# Mutating a nanobody against emfourin

The target was emfourin, a protealysin inhibitor from *Janibacter*: MGVTPAGEGGAPDPAREQPEPVDGAADAALRLTRTGGVAGLTRTRELTLGELPEPDARAFRSLIEGPQLPRLADEAPPRPDAFCYGLSCERPELDVQVPEAALPQATRRLFERTLRREG

The starting nanobody, numbered sequentially along its chain: QVQLVESGGGLVQAGGTLKLSCAASGSISRIFTMAWYRQAPGKQRELVASITLDGSTSYADSVKGRFTISKDNAENTLYLRMNSLKPEDTAVYYCKAFQFRRYGAATYWGQGTQVTVSS

Co-folded model of the target and the binder:
């Protein structure tokens, strides 16, 4: 019973809503944080998806809208000597922490180039 | 904490105009995006328009060309000017603020203001 391919029809919480994630996601707020490592330093970047190169924005949208990051965050304990990545997103609402070792290599590379912004 | 107070709703005939206001107060320096949502009876709350810190705007297709979101940074007030109102615009309109915090993120909602468009 597909109500709509992109939309979601479940019973809504009046105070919490997932309206049109596809249209609003381009301007949705995103924060990427890296913590830990040997030095214990924190790196943070706050942006909208529209600031990123199109392939990177598409990759982030796929990660934010999919189940992968919350699932990985639940299954992988942090390692004391490795980086941990935090991703917070406004639309859809997401706030997860995932250890470096749990991420696919492509996702780690995406996060690292986003934090560095070398282009 | 951020407090949001909406005003400007009311009863208007189809084709009419209303201007909604949302006054923001409290710890507002870190607000990254603000938005208007609406919820009609029996329906999911939906995004109507959003504006980012740098002034970029986004609109739902159903309101493009009729509604305008704007903000006054000196007054810390978000506006929604609604022209050419239709009965299907009848809803409670909510102001939302999204804020990055030092740790995590926060979403704040106003109490809502009723807009009723009679045919």
């Amino acid at each position: 019973m597909g109500v709509t391919p992109a939309g979601e029809g479940g019973a809504p919480d009046p105070a919490r809503e997932q309206p049109e994630p596809v249209d609003g996601a381009a301007d949705a707020a995103l924060r990427l944080t890296r913590t830990g490592g040997v030095a214990g330093l924190t790196r943070t970047r706050e942006l909208t998806l529209g600031e990123l190169p199109e392939p990177d924005a598409r990759a982030f949208r796929s990660l934010i809208e999919g189940p992968q990051l919350p699932r990985l965050a639940d299954e992988a304990p942090p390692r004391p000597d490795a980086f941990c990545y935090g991703l917070s997103c406004e639309r859809p609402e997401l706030d997860v922490q995932v250890p470096e070792a749990a991420l696919p290599q492509a996702t780690r590379r995406l996060f690292e180039r986003t934090l560095r912004r070398e282009g | 904490q951020v407090q949001l107070v909406e005003s400007g709703g009311g009863l208007v005939q189809a084709g009419g105009t209303l201007k909604l206001s949302c006054a923001a107060s409290g710890s507002i320096s870190r607000i990254f995006t603000m938005a208007w949502y609406r919820q009609a009876p029996g329906k999911q709350r939906e995004l109507v328009a959003s504006i980012t810190l740098d002034g970029s705007t986004s609109y739902a297709d159903s309101v493009k060309g009729r509604f305008t979101i704007s903000k006054d940074n000196a007054e810390n007030t978000l506006y929604l000017r609604m022209n050419s109102l239709k009965p299907e615009d009848t809803a409670v309109y909510y102001c939302k603020a999204f804020q990055f915090r030092r740790y995590g993120a926060a979403t704040y909602w106003g109490q809502g203001t009723q807009v009723t468009v009679s045919s």

Every structure and change in binding described here was predicted by computer, with nothing measured at the bench.

## Round 1: F100L

Phe100, in the binder's CDR3, lay against Ala29, Leu30, Arg31 and Glu46 on the target's strands. With leucine there, predicted affinity was lower, and the starting design stayed. The variant could not be placed reliably on the target. Leucine is hydrophobic too, but probably covers this patch less well than a broad, flat ring.

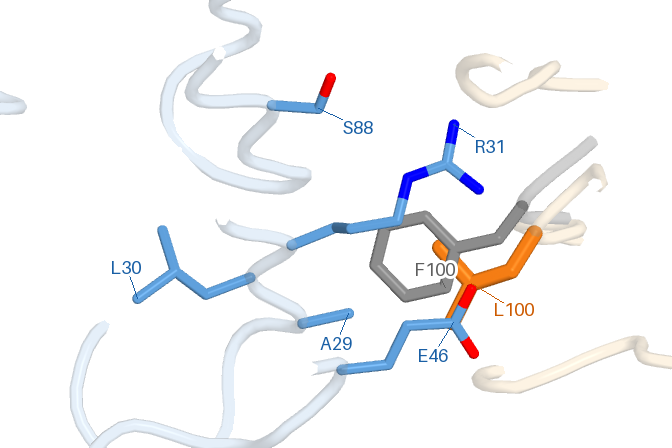
F100L near target Ala29, Leu30, Arg31 and Glu46, with the old side chain gray, the new one orange and target residues blue. These views use one predicted model apiece and draw its polar contacts as dashes; the discussion ignores those that don't recur across predictions.

## Round 2: S56R

The binder's Ser56, in CDR2, had no consistent partner on the target. The arginine variant ranked higher and became the best design so far. Arg56 formed a hydrogen bond to target Thr48 and a salt bridge with Glu51, and the nanobody resettled, bringing its framework Leu47 against target Gly24. A long, positive side chain apparently reached an acidic surface that serine could not.

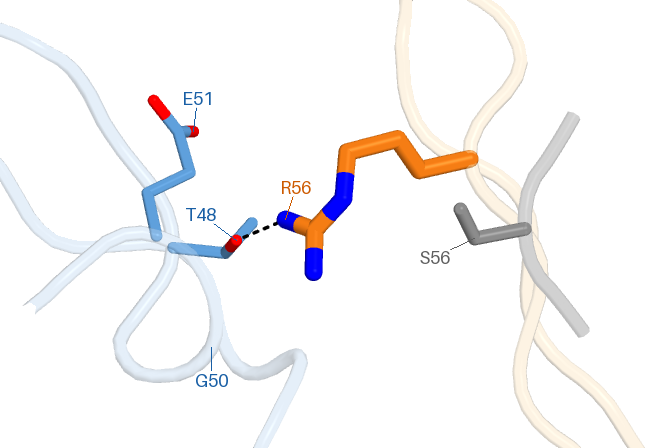
S56R beside target Thr48, Gly50 and Glu51.

## Round 3: R56T/F98I/R102T

Besides the newly acquired Arg56, this round changed two CDR3 residues: Phe98, which rested on target Ala29 and Glu90, and Arg102, which only grazed target Arg31. Computed binding went down sharply, and all three mutations were dropped. No dependable complex emerged. Threonine cannot replace the salt bridge to Glu51, but the CDR3 changes may have contributed as well.

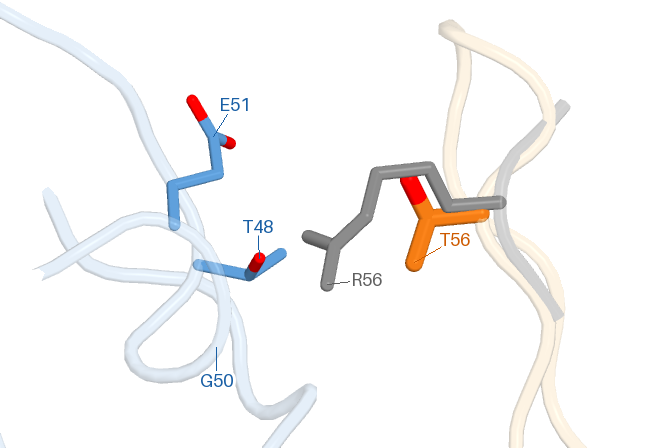
R56T with target Thr48, Gly50 and Glu51.

## Round 4: R56G/S58G/F100I

In the binder, Arg56 held target Thr48 and Glu51, nearby Ser58 touched target Asp27, and Phe100 covered the patch around target Ala29. The variant underperformed badly in silico and was discarded. Its position on the target was uncertain. The glycines removed side-chain contacts and may have loosened CDR2, while isoleucine took away the ring, so no single cause can be assigned.

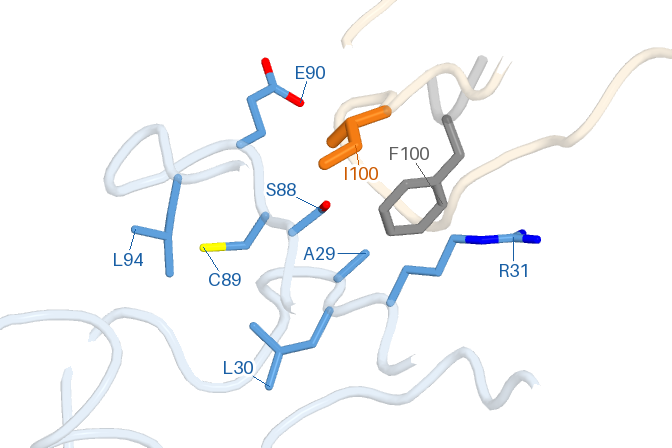
F100I among target Ala29, Leu30, Arg31, Ser88, Cys89 and Glu90.

## Round 5: K96L/F98M/F100V

The binder's Lys96 made a salt bridge with target Glu90, though it also sat near the like-charged Arg91. Phe98 and Phe100 flanked target Ala29. Predicted binding was much weaker with the three replaced, and the S56R design stood. No trustworthy binding mode was found. Any relief from repulsion by Arg91 was presumably outweighed by losing the salt bridge, the rings or both.

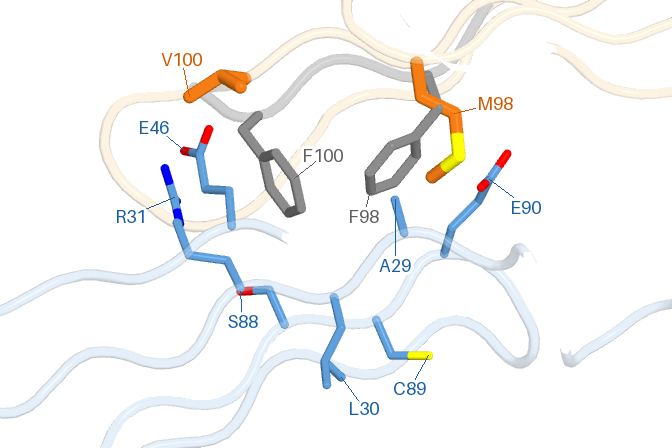
F100V and F98M near target Ala29, Leu30, Arg31, Glu46 and Glu90.

## Round 6: A105V

Ala105, in the binder's CDR3, made only glancing contact with target Asp95. Valine ranked far lower and was not kept. The complex became poorly defined, which so slight a contact does not explain. Possibly a β-branched side chain disturbs the shape of the loop.

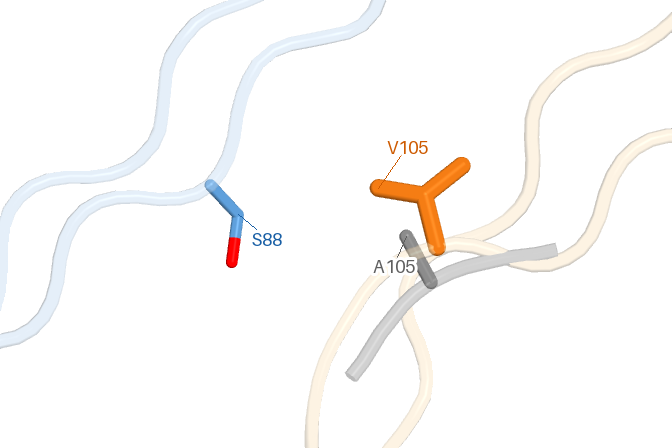
A105V near target Ser88.

## Round 7: F100M

The binder's Phe100, set against target Ala29, Leu30, Arg31 and Glu46, now became methionine. Predicted affinity was far lower, so phenylalanine stayed. The variant had no convincing placement. As with leucine, hydrophobicity alone seemed insufficient, and a flexible chain may be a poor substitute for a rigid ring.

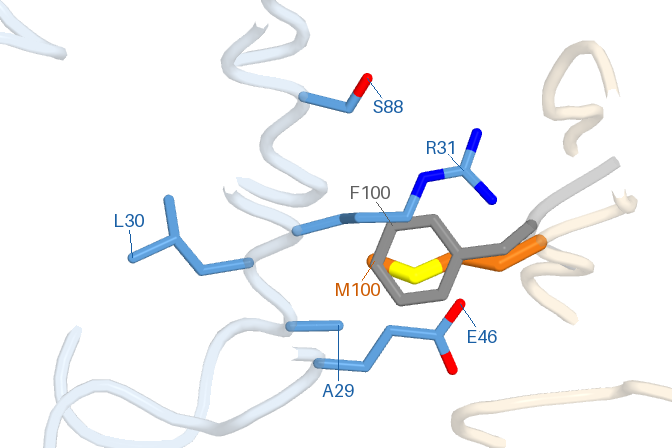
F100M with target Ala29, Leu30, Arg31, Glu46 and Ser88.

## Round 8: F100Y

Tyrosine added just a hydroxyl to the binder's ring on that same strand patch. Computed binding fell steeply, and the mutation was rejected. The prediction did not settle on a clear complex. Aromaticity was therefore not enough either, perhaps because the tip of the ring has no room or no hydrogen-bonding partner for a polar group.

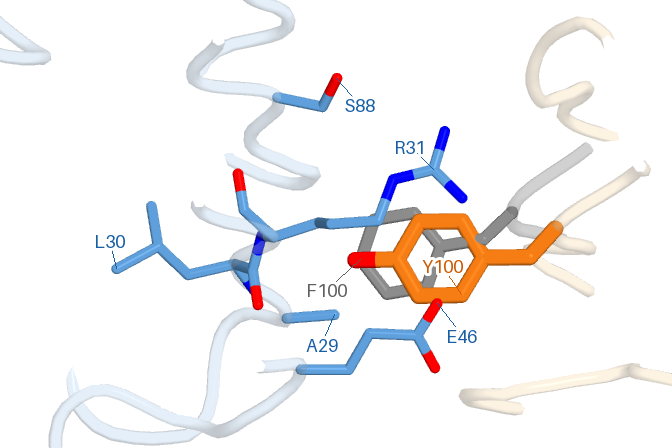
F100Y against target Ala29, Leu30, Arg31, Glu46 and Ser88.

## Round 9: F32W

Phe32, in the binder's CDR1, nestled against target Ala29, Glu46 and Leu47. Tryptophan ranked much lower, leaving the best design so far unchanged. No reliable contacts could be read from the variant. The larger indole may not fit a site so close to the one Phe100 occupies.

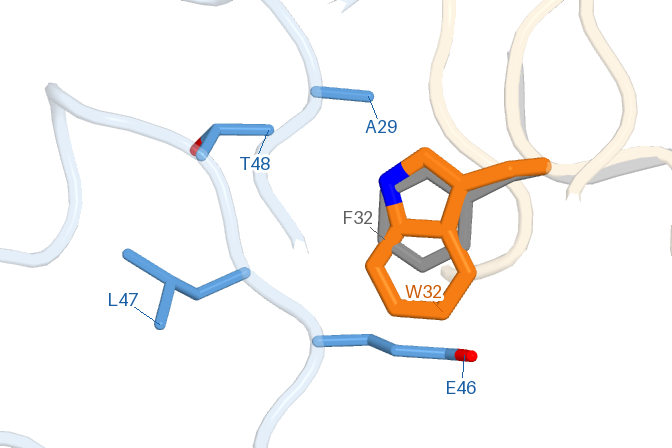
F32W beside target Ala29, Glu46, Leu47 and Thr48.

## Round 10: L53N/R101L/A105S

The binder's Leu53, in CDR2, had no regular target contact. In CDR3, Arg101 hydrogen-bonded through its backbone to target Arg31, and Ala105 brushed target Asp95. This combination outperformed the S56R design in silico, and all three mutations were carried forward.

Asn53 still had no partner, Leu101 kept the backbone bond, and Ser105 remained marginal. The nanobody moved, and its Ser58 drew back from target Asp27. These contacts do not account for the gain. Removing a positive charge near target Arg31 might have helped, but none of the mutations was tested alone.

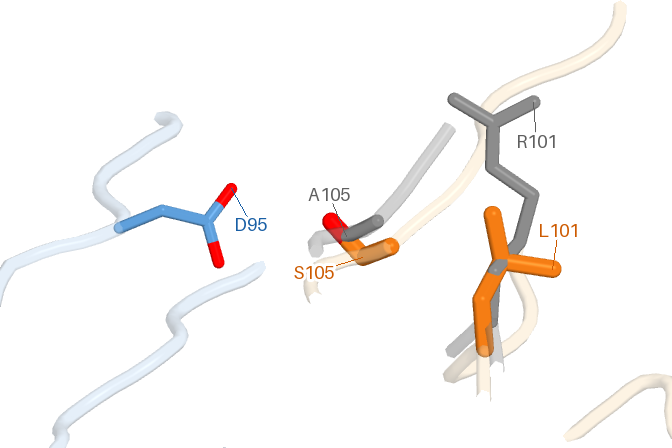
R101L and A105S, with target Asp95.

## Round 11: R102E

This mutation reversed the charge of the binder's Arg102, at the fringe of target Arg31. Predicted binding was essentially unchanged, and arginine was retained. Glu102 was just as peripheral and formed no salt bridge. In a somewhat different orientation, binder Lys96 gained packing against target Glu90, while Arg56 lost a salt bridge it had by then formed with target Asp27. Position 102 probably lies too far out for its charge to matter much.

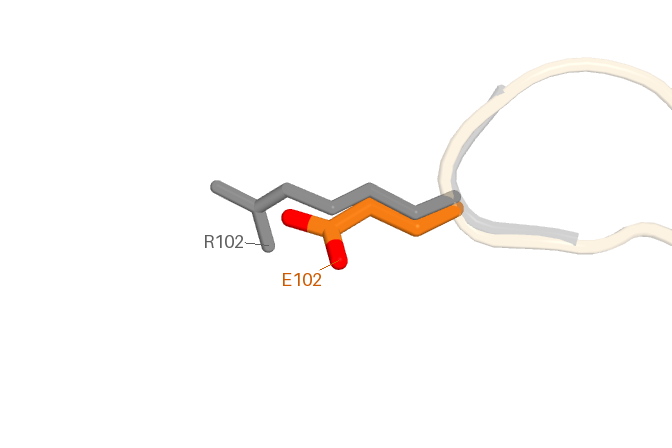
R102E, with no target residue near enough to be drawn.

## Round 12: D54R

Asp54, in the binder's CDR2, had no stable contact with the target. With arginine, computed binding went up, giving a new best design so far.

Arg54 took over the salt bridge with target Glu51 from Arg56, which now lay against target Gly50 and hydrogen-bonded to its backbone. The rearrangement cost the binder its Thr33 hydrogen bond to target Glu90 and its Leu47 contact with target Arg91. Exchanging a negative charge for a positive one beside an acidic surface likely more than repaid those losses.

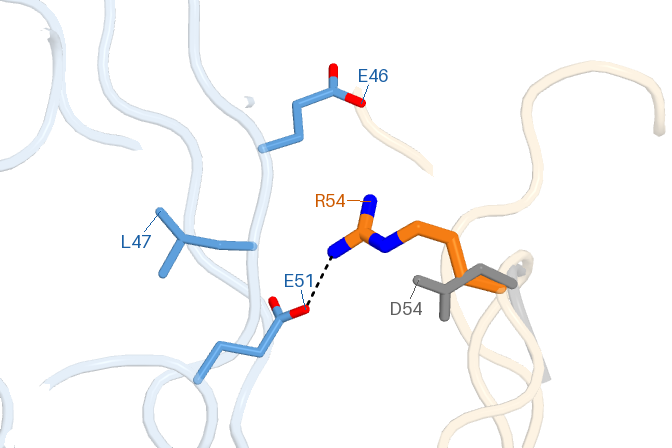
D54R near target Glu46, Leu47 and Glu51.

## Round 13: F32Y/S58R/L101W

The binder's Phe32 sat on target Ala29, Glu46 and Leu47, Ser58 skimmed target Asp27, and Leu101 made its backbone bond to target Arg31. Enlarging all three left predicted affinity much lower, and none was adopted. The docking became unreliable. Crowding at position 32 would agree with the tryptophan result, although either of the other mutations could be responsible.

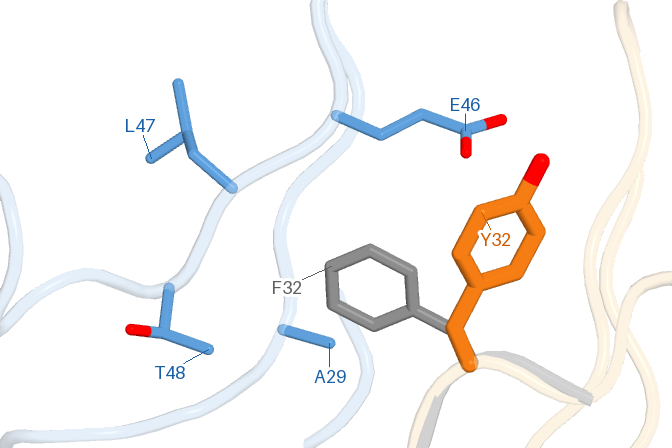
F32Y with target Ala29, Glu46, Leu47 and Thr48.

## Round 14: R54P

Proline replaced the binder's Arg54, the salt-bridge partner of target Glu51. The variant ranked lower, so Arg54 stayed. Pro54 made no lasting contact, and as the nanobody repositioned, Arg56 lost its hydrogen bond to target Thr48. A new salt bridge between binder Arg30 and target Glu46 evidently did not compensate. The missing charge is a likely cause, and proline may also have constrained the loop.

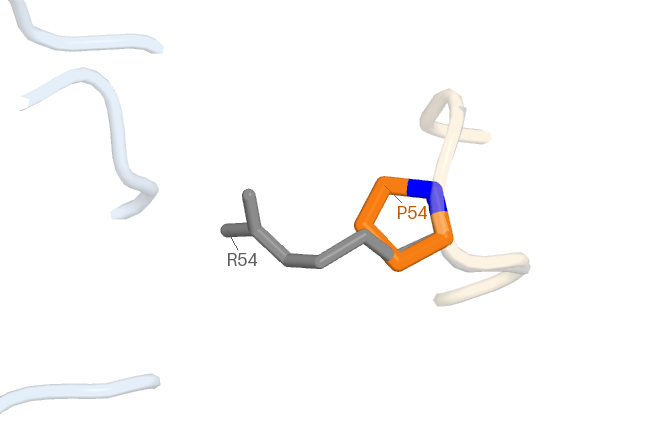
R54P, with no target residue within drawing range.

## Round 15: R56K

By now the binder's Arg56 lay along target Asp27, Gly50 and Glu51, forming a salt bridge with Asp27 and hydrogen bonds to Thr48 and the Gly50 backbone. Predicted binding was weaker with lysine, which was set aside. In an adjusted orientation, Lys56 kept the salt bridge and touched Glu51, but the hydrogen bonds were gone. Charge thus seems to be only part of the job, since arginine's flat guanidinium can donate to several acceptors at once.

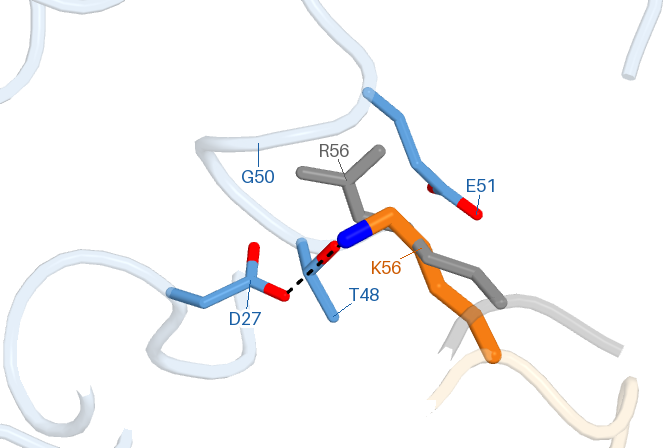
R56K among target Asp27, Thr48, Gly50 and Glu51.

## Round 16: R56S

This returned the binder's Arg56, with its bonds to target Asp27, Thr48 and Gly50, to the original serine. The reversion underperformed by a wide margin in silico and was dropped. Ser56 found no partner. The nanobody shifted, so that Arg54 gained a hydrogen bond to the backbone of target Glu46 and Phe100 lost a contact with target Ser88. Serine gives up reach and charge as well as the guanidinium, which plausibly explains why it fared worse than lysine.

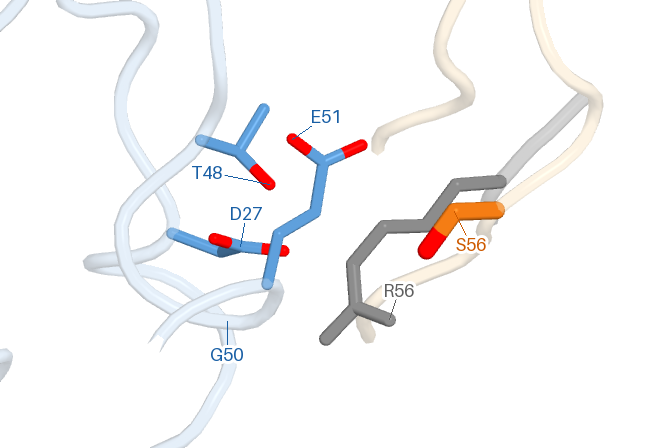
R56S with target Asp27, Thr48, Gly50 and Glu51.

## Round 17: F100H

The binder's Phe100 contacted target Ala29, Leu30, Arg31, Glu46 and Ser88. Histidine sent computed binding far down and was not kept. No credible complex was predicted. Its ring is flat but smaller and more polar, which fits the inference that this patch selects for both the shape and the nonpolar character of phenylalanine.

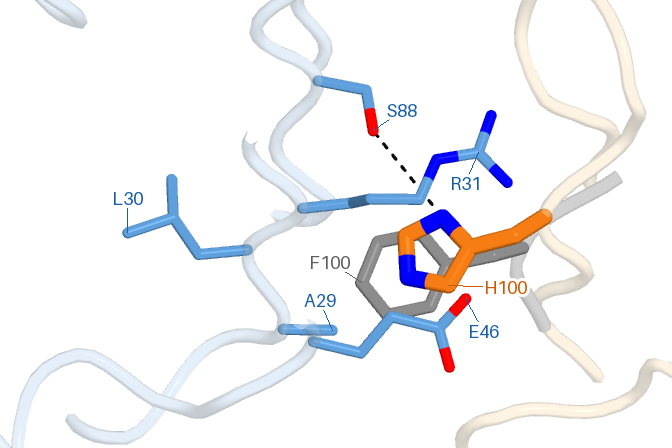
F100H beside target Ala29, Leu30, Arg31, Glu46 and Ser88.

## The final design and what the target favors

The best design overall came from round 12 and carried L53N/D54R/S56R/R101L/A105S: QVQLVESGGGLVQAGGTLKLSCAASGSISRIFTMAWYRQAPGKQRELVASITNRGRTSYADSVKGRFTISKDNAENTLYLRMNSLKPEDTAVYYCKAFQFLRYGSATYWGQGTQVTVSS

It ranked far higher than the starting nanobody, although its interface was predicted with only moderate confidence.

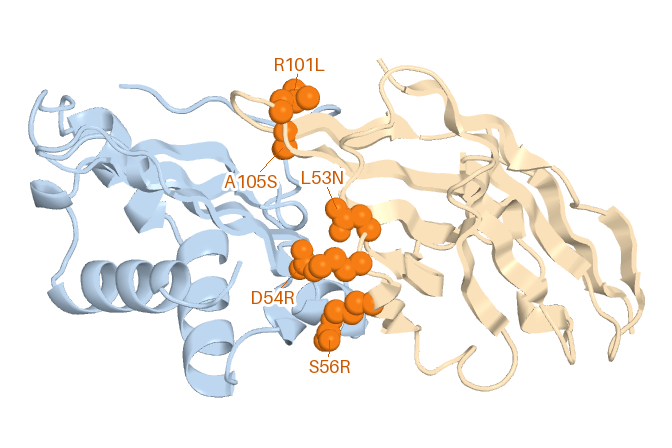
The final complex, with the target pale blue, the binder pale orange and side chains that differ from the start as orange spheres.

The predictions favored a cluster of binder phenylalanines around target Ala29. Phe100 had the strongest support, as leucine, methionine, tyrosine and histidine each lowered predicted affinity on their own. Phe32 did not tolerate tryptophan. Phe98 bridged target Ala29 and Glu90, but was only changed alongside other residues.

They also favored positive CDR2 side chains facing the target's acidic helical residues: Arg54 for Glu51, and specifically arginine at 56 for Asp27, Thr48 and Gly50. Supporting contacts, not tested individually, included salt bridges from binder Lys96 to target Glu90 and from Lys64 to Asp23, and backbone hydrogen bonds from binder Leu101 and Gly104 to target Arg31. Binder position 102 was indifferent to a charge reversal.

On these predictions, the changes to avoid are replacing Phe100, enlarging Phe32, giving up either Arg54 or Arg56, and putting valine at binder position 105, where the small alanine and serine were both accommodated.